# Substitutions in a minibinder against Meloidogyne glycine cleavage system H protein

The binder covers a surface of strands and neighbouring loops on the glycine cleavage system H protein of Meloidogyne, where valines, alanines and a tyrosine lie among acidic side chains. It is a 63-residue minibinder that meets this surface with two helices.

Target sequence: MFRSIRALNATICPTLNSNWTLQRIAQNERNCFRQFSFTSKVEDRYYTKKHEWIELEKHVKGEIGTVGITDFAQQSLGDVVYVELPEVGTKLAKDDTAGAIESVKAASDLYSPMTGEVVELNAEVQDKPQLVNKSCFEKGWLYKLKIVDPSELSQLMDEKTYEEYEASESNS

Starting binder sequence: SIRKTIREIQEFIYFRLLSMGRARAEMEAAGRSYAEQHALMMRVQEEVRLHRQRLEMLEAMLQ

Structure prediction before any mutation:
Amino acid sequence: MFRSIRALNATICPTLNSNWTLQRIAQNERNCFRQFSFTSKVEDRYYTKKHEWIELEKHVKGEIGTVGITDFAQQSLGDVVYVELPEVGTKLAKDDTAGAIESVKAASDLYSPMTGEVVELNAEVQDKPQLVNKSCFEKGWLYKLKIVDPSELSQLMDEKTYEEYEASESNS
Amino acid sequence: SIRKTIREIQEFIYFRLLSMGRARAEMEAAGRSYAEQHALMMRVQEEVRLHRQRLEMLEAMLQ
């Protein structure tokens, strides 16, 4: 398995492994503490029962989170051909319909994971919808949402809870 | 054959959706309203929905 840690202050230690040895980098950082912190942003991902996710760093009002769909959702849809995203400036309540994804096999509505305002769309996904399949957690993000109420996070699932939920649905 | 018909419907759906996306992009560049673009999308989505229903029935026949 390949992992990496990048810290903003990489020049503190002479060794910088780009992306492949998170565990080894953790060992090295006992000798160069600041290098552990190269990735100054630690984003947490939260999930909905509709198989959508939002990533947030600080969990505060006004923070901009990134929204997408899960690997389970993109696999269930099959090859995505078209993605409808909300307009920038759209104000969404939690669970409002935000858009849609179309594949040959199926269509699925997108639902906002949290209350907020849309501040950015992923133009690359609109141009290349297959990024949703190929990179649903990274390049295949859909839109960015400026959240209004961080307390709504208590209604979402963390990764462990979502994995259990996903497993229970797959078996039915 | 049923399998040939399934593939033909899948190809129709694929290209219809792709064509819709391109048409929307062209309308956006020409300054057409979002409401006009949305109207095109709704018509194509309904057509595709009907074809997906047909696919589902044909696939059930194959098991």

All structures and binding outcomes here are computed predictions, not measurements. Each variant is compared with the parent sequence, meaning the best design so far. Residues belong to the binder unless assigned to the target.

## Y14→K + Y34→K

What happens when a tyrosine in each helix becomes lysine? The prediction is about level, and the parent sequence stays. In helix 1, Y14 rests against target V81 and V104; K14 keeps only the latter, while L18 picks up the former. In helix 2, Y34 only grazes target E84 and E87, so there seems little to lose.

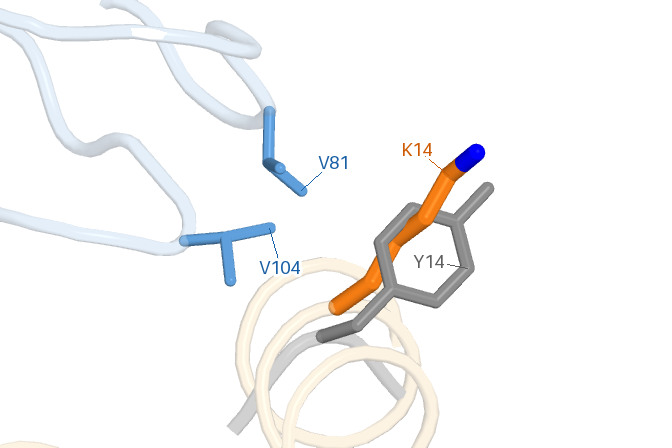
Y14→K beside target V81 and V104, with the old side chain gray, the new one orange and target residues blue. Only one of the repeated predictions is pictured each time, with dashes for its possible hydrogen bonds; some don't hold up in repeat predictions, and the text doesn't count them.

## Y14→D + M41→G

How does aspartate at 14 fare alongside glycine at 41? It comes out far behind, with no reliable predicted complex. Y14 covers two target valines, and M41 in helix 2 lies against target E84. A carboxylate suits a greasy surface poorly, while glycine removes packing and can loosen a helix, so either could be responsible.

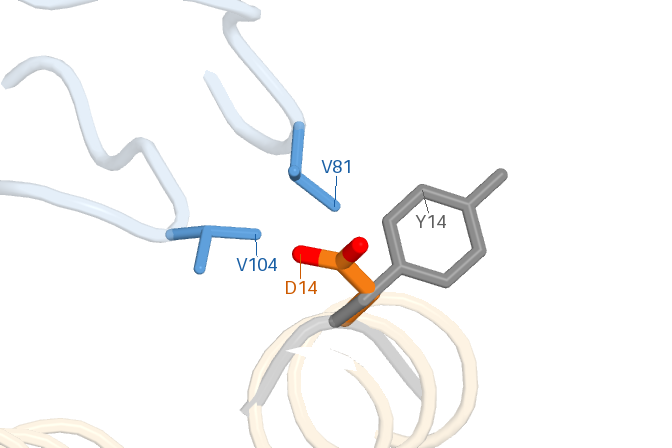
Y14→D laid onto the parent's pose, near target V81 and V104.

## Y14→I + M41→K

What if those positions take isoleucine and lysine? The variant roughly ties by the score and is not kept. I14 preserves the packing against target V81 and V104, and L18 also reaches that V81. K41 lies against target E84 as methionine does and adds a salt bridge, with no net benefit from the pair.

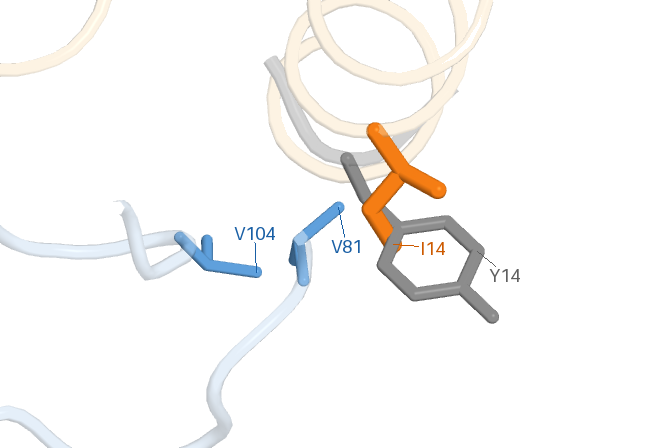
Y14→I with target V81 and V104.

## L17→R + M20→E

How do two charges in helix 1 affect binding? They are expected to hurt badly, and the binder cannot be placed with confidence. In the parent sequence, L17 sits against target V81 and E102, and M20 against target Y82. Burying charge on this largely nonpolar patch is probably costly, though the two effects cannot be separated.

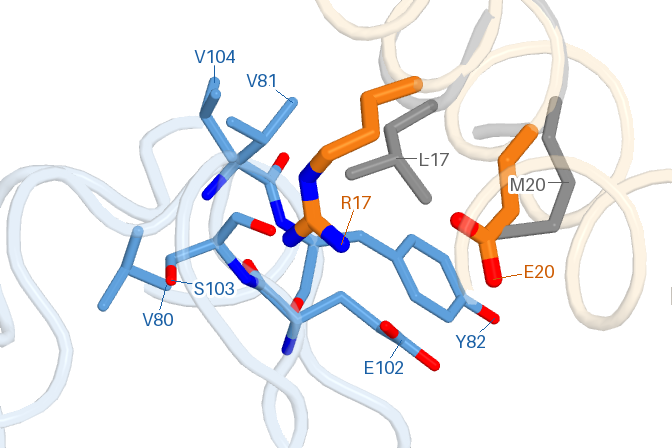
L17→R + M20→E laid onto the parent's pose, with target V81, Y82, E102 and their neighbours.

## K4→E + Q45→R

What follows from reversing a charge in helix 1 and adding one in helix 2? The variant comes out ahead in the prediction and becomes the parent sequence. Q45 offers a hydrogen bond to target E102, whereas R45 forms salt bridges with target E84, E102 and D109. Position 4 has no lasting contact either way. A long, positive side chain among acids is the likelier explanation, although the substitutions are not tested apart.

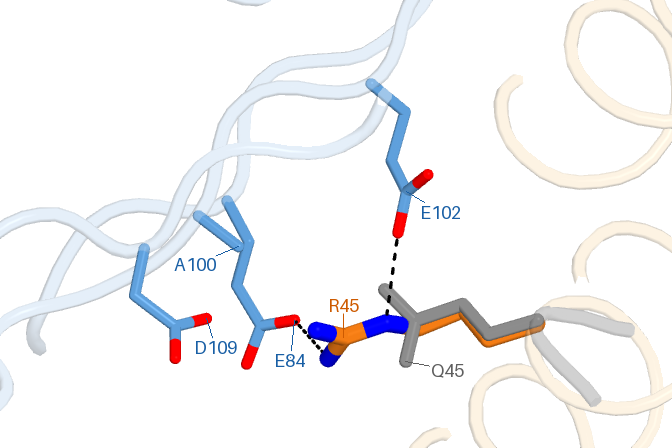
Q45→R among target E84, A100, E102 and D109.

## L50→P

What does a proline do within helix 2? It is far superior by the score and is carried forward. Neither leucine nor proline holds a target contact here. Elsewhere, L17 gains packing against target S103 and Y34 against target E84, while R24 trades its hydrogen bond to target Y82 for packing. Proline often bends or disrupts a helix, so it may reseat the binder, but the contacts do not establish the cause.

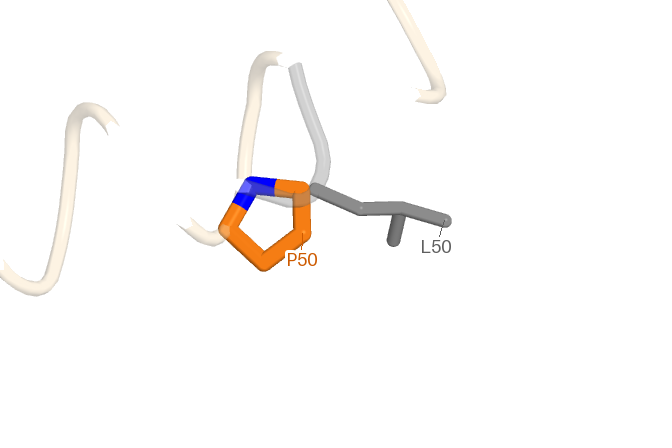
L50→P, with no target residue near enough to draw.

## L18→V + Y34→K

Where do valine at 18 and lysine at 34 leave the design? About even in the prediction, so neither is kept. L18 lies against target V81, which the shorter valine hardly reaches. Y34 by now packs against target E84 and E87 and hydrogen-bonds to target E84 and the L85 backbone; lysine retains only the E87 contact. The lost interactions appear dispensable.

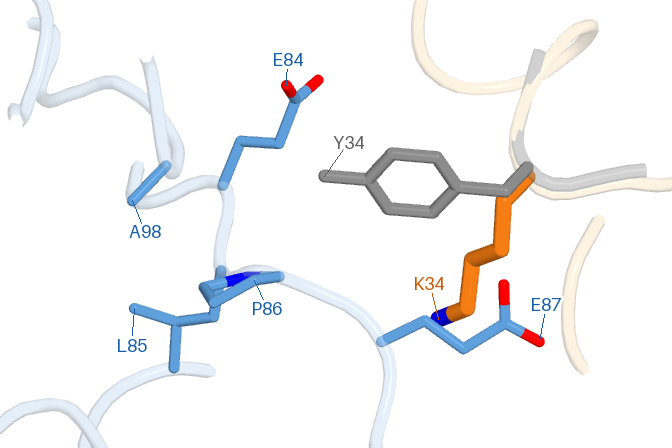
Y34→K near target E84, L85, P86, E87 and A98.

## E56→A

Does trimming a glutamate late in helix 2 matter? The score is essentially unmoved, and the parent sequence stands. Neither side chain steadily touches the target, consistent with a position outside the interface.

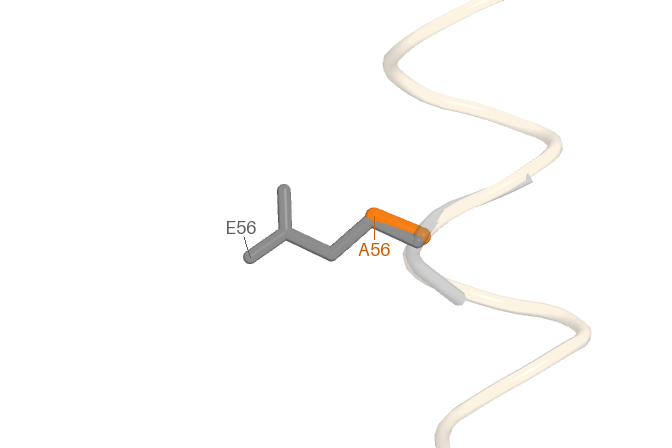
E56→A, with no target residue within drawing distance.

## I13→Y

How does tyrosine compare with isoleucine at 13? It is far inferior by the score, and no dependable binding pose emerges. I13, in helix 1, nestles against V104 in a target loop. The larger ring, with its polar hydroxyl, may not fit that space.

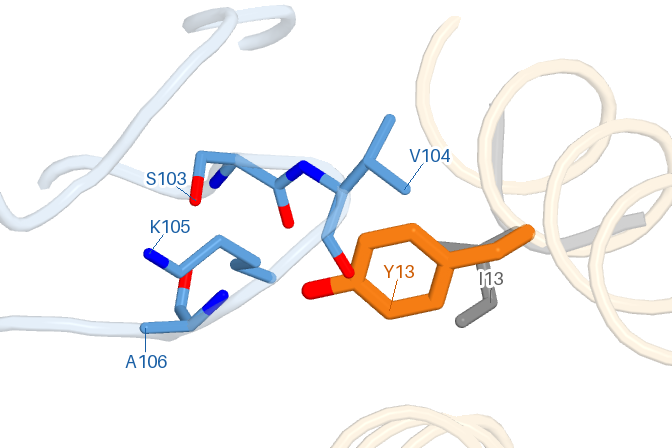
I13→Y laid onto the parent's pose, beside target S103, V104, K105 and A106.

## R45→D

What does aspartate do at 45? It comes out behind in the prediction. In the current parent sequence, R45 forms salt bridges with target E102 and D109 and leans on target A107. D45 gives these up and places a negative charge near target E102, where repulsion is likely.

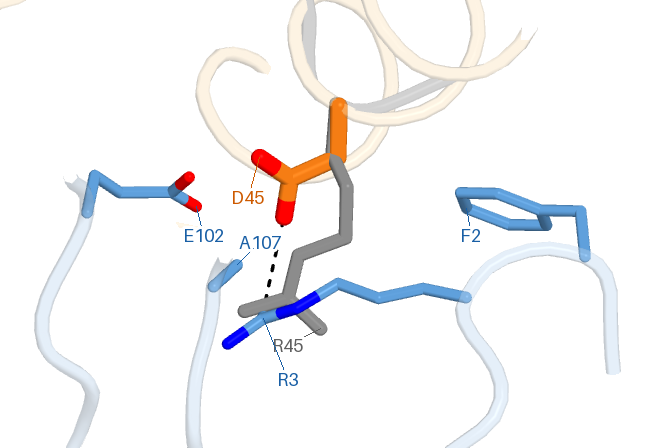
R45→D with target F2, R3, E102 and A107, the old binder laid onto the new pose.

## I13→E + Y34→H

What about glutamate at 13 with histidine at 34? The pair is expected to hurt greatly and yields no trustworthy complex. It alters both the packing of I13 against target V104 and the contacts of Y34 around target E84. Since position 34 has tolerated lysine, a charge against the valine is the stronger suspect, though histidine may contribute.

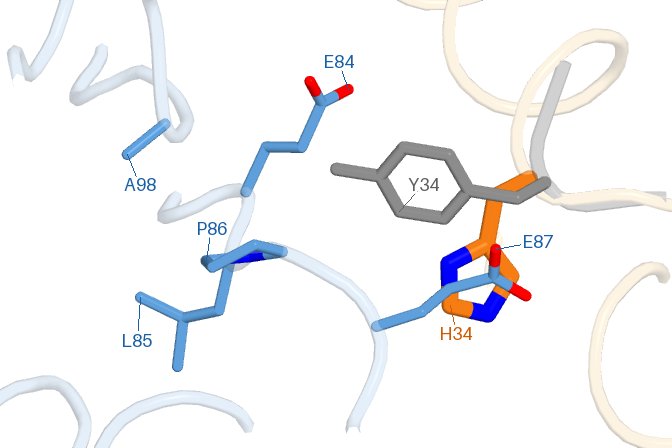
Y34→H laid onto the parent's pose, near target E84, L85 and E87.

## Y34→E + R52→K

How does the design respond to glutamate at 34 and lysine at 52? It falls far behind in the prediction. In helix 2, K52 preserves arginine's salt bridge to target E102, its hydrogen bonds to the target backbone at S103 and A106, and its packing against that alanine, but loses target K105 and A107. E34 surrenders tyrosine's hydrogen bonds and brings like charge near target E87. L18 also leaves target V81, while R24 gains a hydrogen bond to target Y82. Repulsion, lost packing or both could explain the drop.

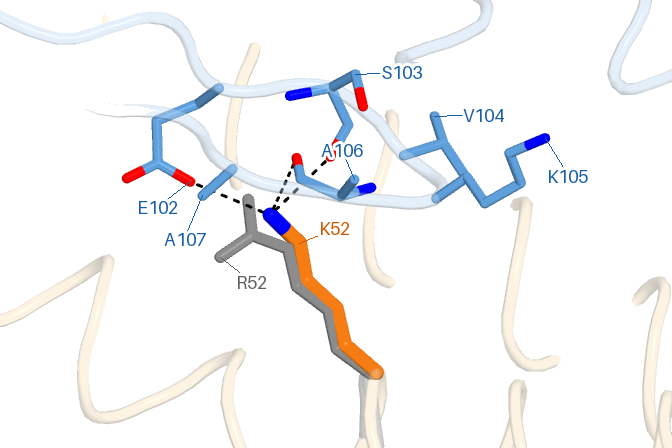
R52→K with target E102 through A107, the old binder laid onto the new pose.

## R45→E

How does glutamate, the longer acid, fare at 45? It is far inferior to the parent sequence by the score. E45 touches target E102, but arginine's salt bridges give way to neighbouring negative charges, the probable cause. M41 also loses target Y82, and a new salt bridge from R24 to target E84 does not compensate.

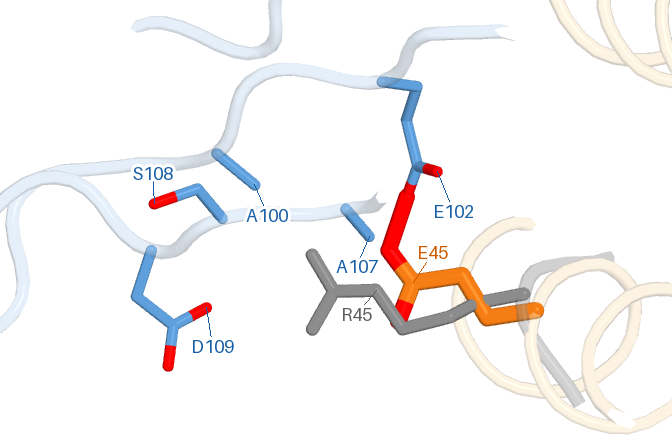
R45→E among target A100, E102, A107, S108 and D109.

## R45→M

And a long, uncharged methionine at 45? It is expected to hurt severely, leaving the binder's placement uncertain. Methionine cannot replace the salt bridges to target E102 and D109. This suggests that avoiding repulsion is not enough, and that arginine's charged tip itself matters.

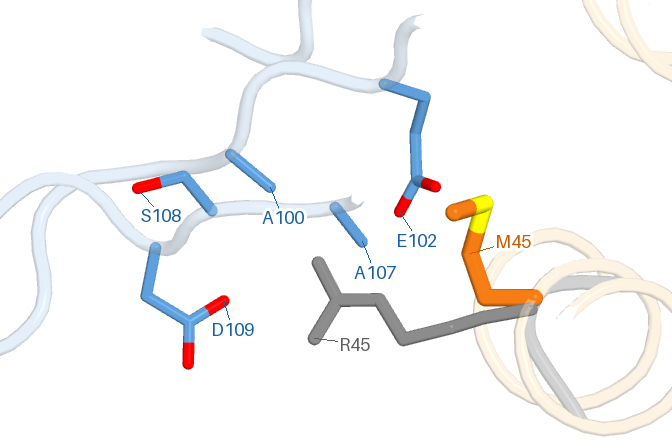
R45→M laid onto the parent's pose, near target E102, A107 and D109.

## Q10→N

What comes of shortening the amide at 10 by one carbon? The variant comes out behind in the prediction. Both glutamine and asparagine touch target V104 from helix 1, so the contacts do not explain the loss. Asparagine's weaker preference for helices is one possibility.

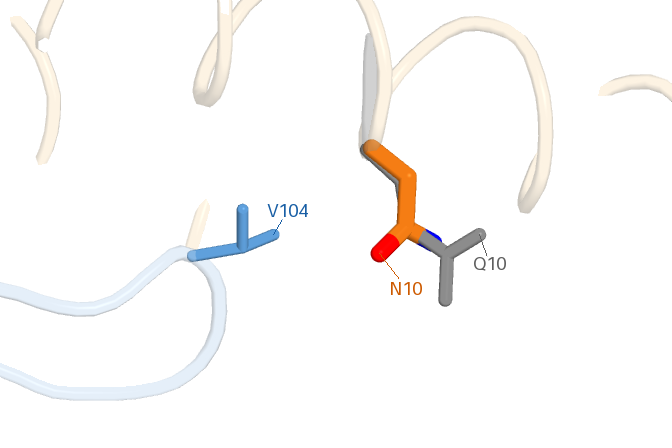
Q10→N beside target V104, the old binder laid onto the new pose.

## Y34→K

What does lysine at 34 do alone? It draws about level by the score, and tyrosine stays. K34 keeps contact with target E87 while giving up target E84 and the L85 backbone. Tyrosine's hydrogen bonds may add little, or a positive charge near these acids may offset their loss.

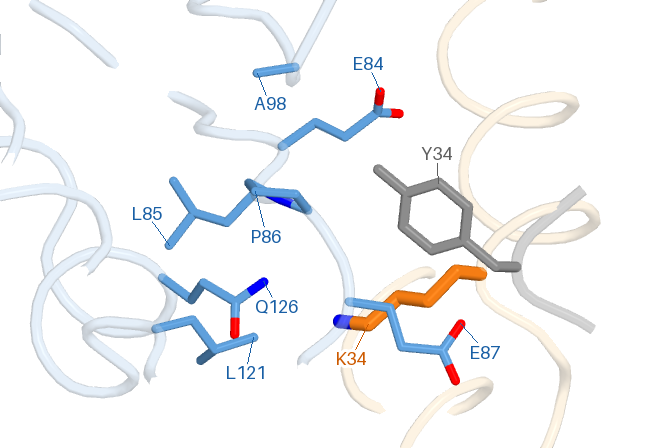
Y34→K with surrounding target residues including E84, L85 and E87.

## M41→K

How does lysine at 41 fare by itself? It lands far behind in the prediction. M41 now fits against target Y82, E84 and A100, and K41 exchanges that packing for a salt bridge to target E84. Y34 loses the same glutamate, while R24 engages it and switches from packing to hydrogen bonding at target Y82. The earlier tie with K41 involves Y14→I and a parent sequence in which methionine packs less extensively, so the cost probably depends on context.

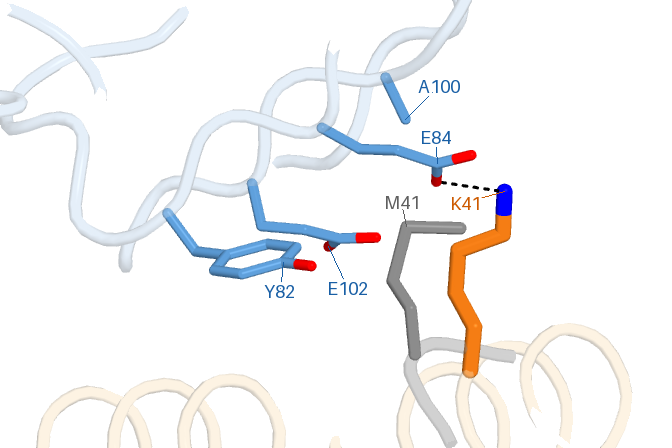
M41→K among target Y82, E84, A100 and E102.

## L17→F

What changes with an aromatic ring at 17? Very little by the score, and leucine is retained. Both side chains cover target V81 and E102, but phenylalanine reaches target Y82 in place of S103. Y14 loses target V104 and L18 loses target V81, while R24 shifts toward polar contacts with target Y82 and E84. The gains and losses may cancel.

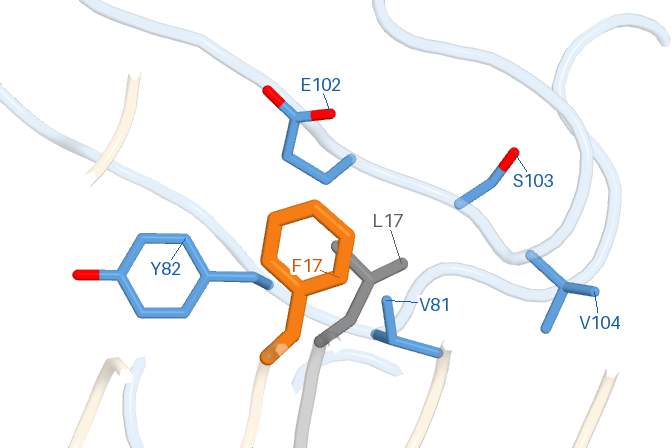
L17→F with target V81, Y82, E102, S103 and V104.

## What this target wants from a binder

The best design carries K4→E + Q45→R + L50→P. It comes out far ahead of the start, with a confidently predicted interface.

Final binder sequence: SIRETIREIQEFIYFRLLSMGRARAEMEAAGRSYAEQHALMMRVREEVRPHRQRLEMLEAMLQ

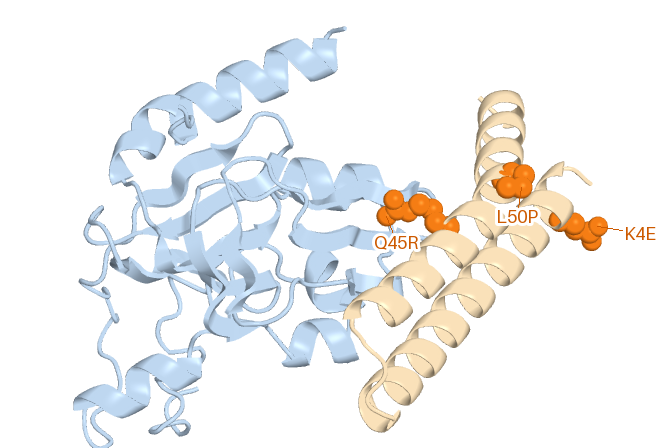
The whole final complex, with the target pale blue, the binder pale orange and side chains that differ from the start as orange spheres.

Along helix 1, the predictions favor mostly nonpolar packing over target V81, Y82 and V104, supplied by I13, Y14, L17 and M20. Glutamine is preferred to asparagine at 10, and isoleucine to tyrosine at 13. Position 17 accepts phenylalanine, and 14 accepts isoleucine or lysine in the pairs tried. Acids at 13, 14 or 20 and arginine at 17 look risky, though each appears only with another substitution.

Along helix 2, the predictions favor arginine at 45 facing target E102 and D109, and disfavor acids or methionine there. In the final setting they prefer methionine to lysine at 41, against target Y82, E84 and A100, and proline to leucine at 50, apparently for indirect reasons. Position 34 takes tyrosine or lysine. The cautious choice is to avoid an acid there and to keep R52, which combines a salt bridge, backbone hydrogen bonds and packing along the target's stretch from E102 to A107.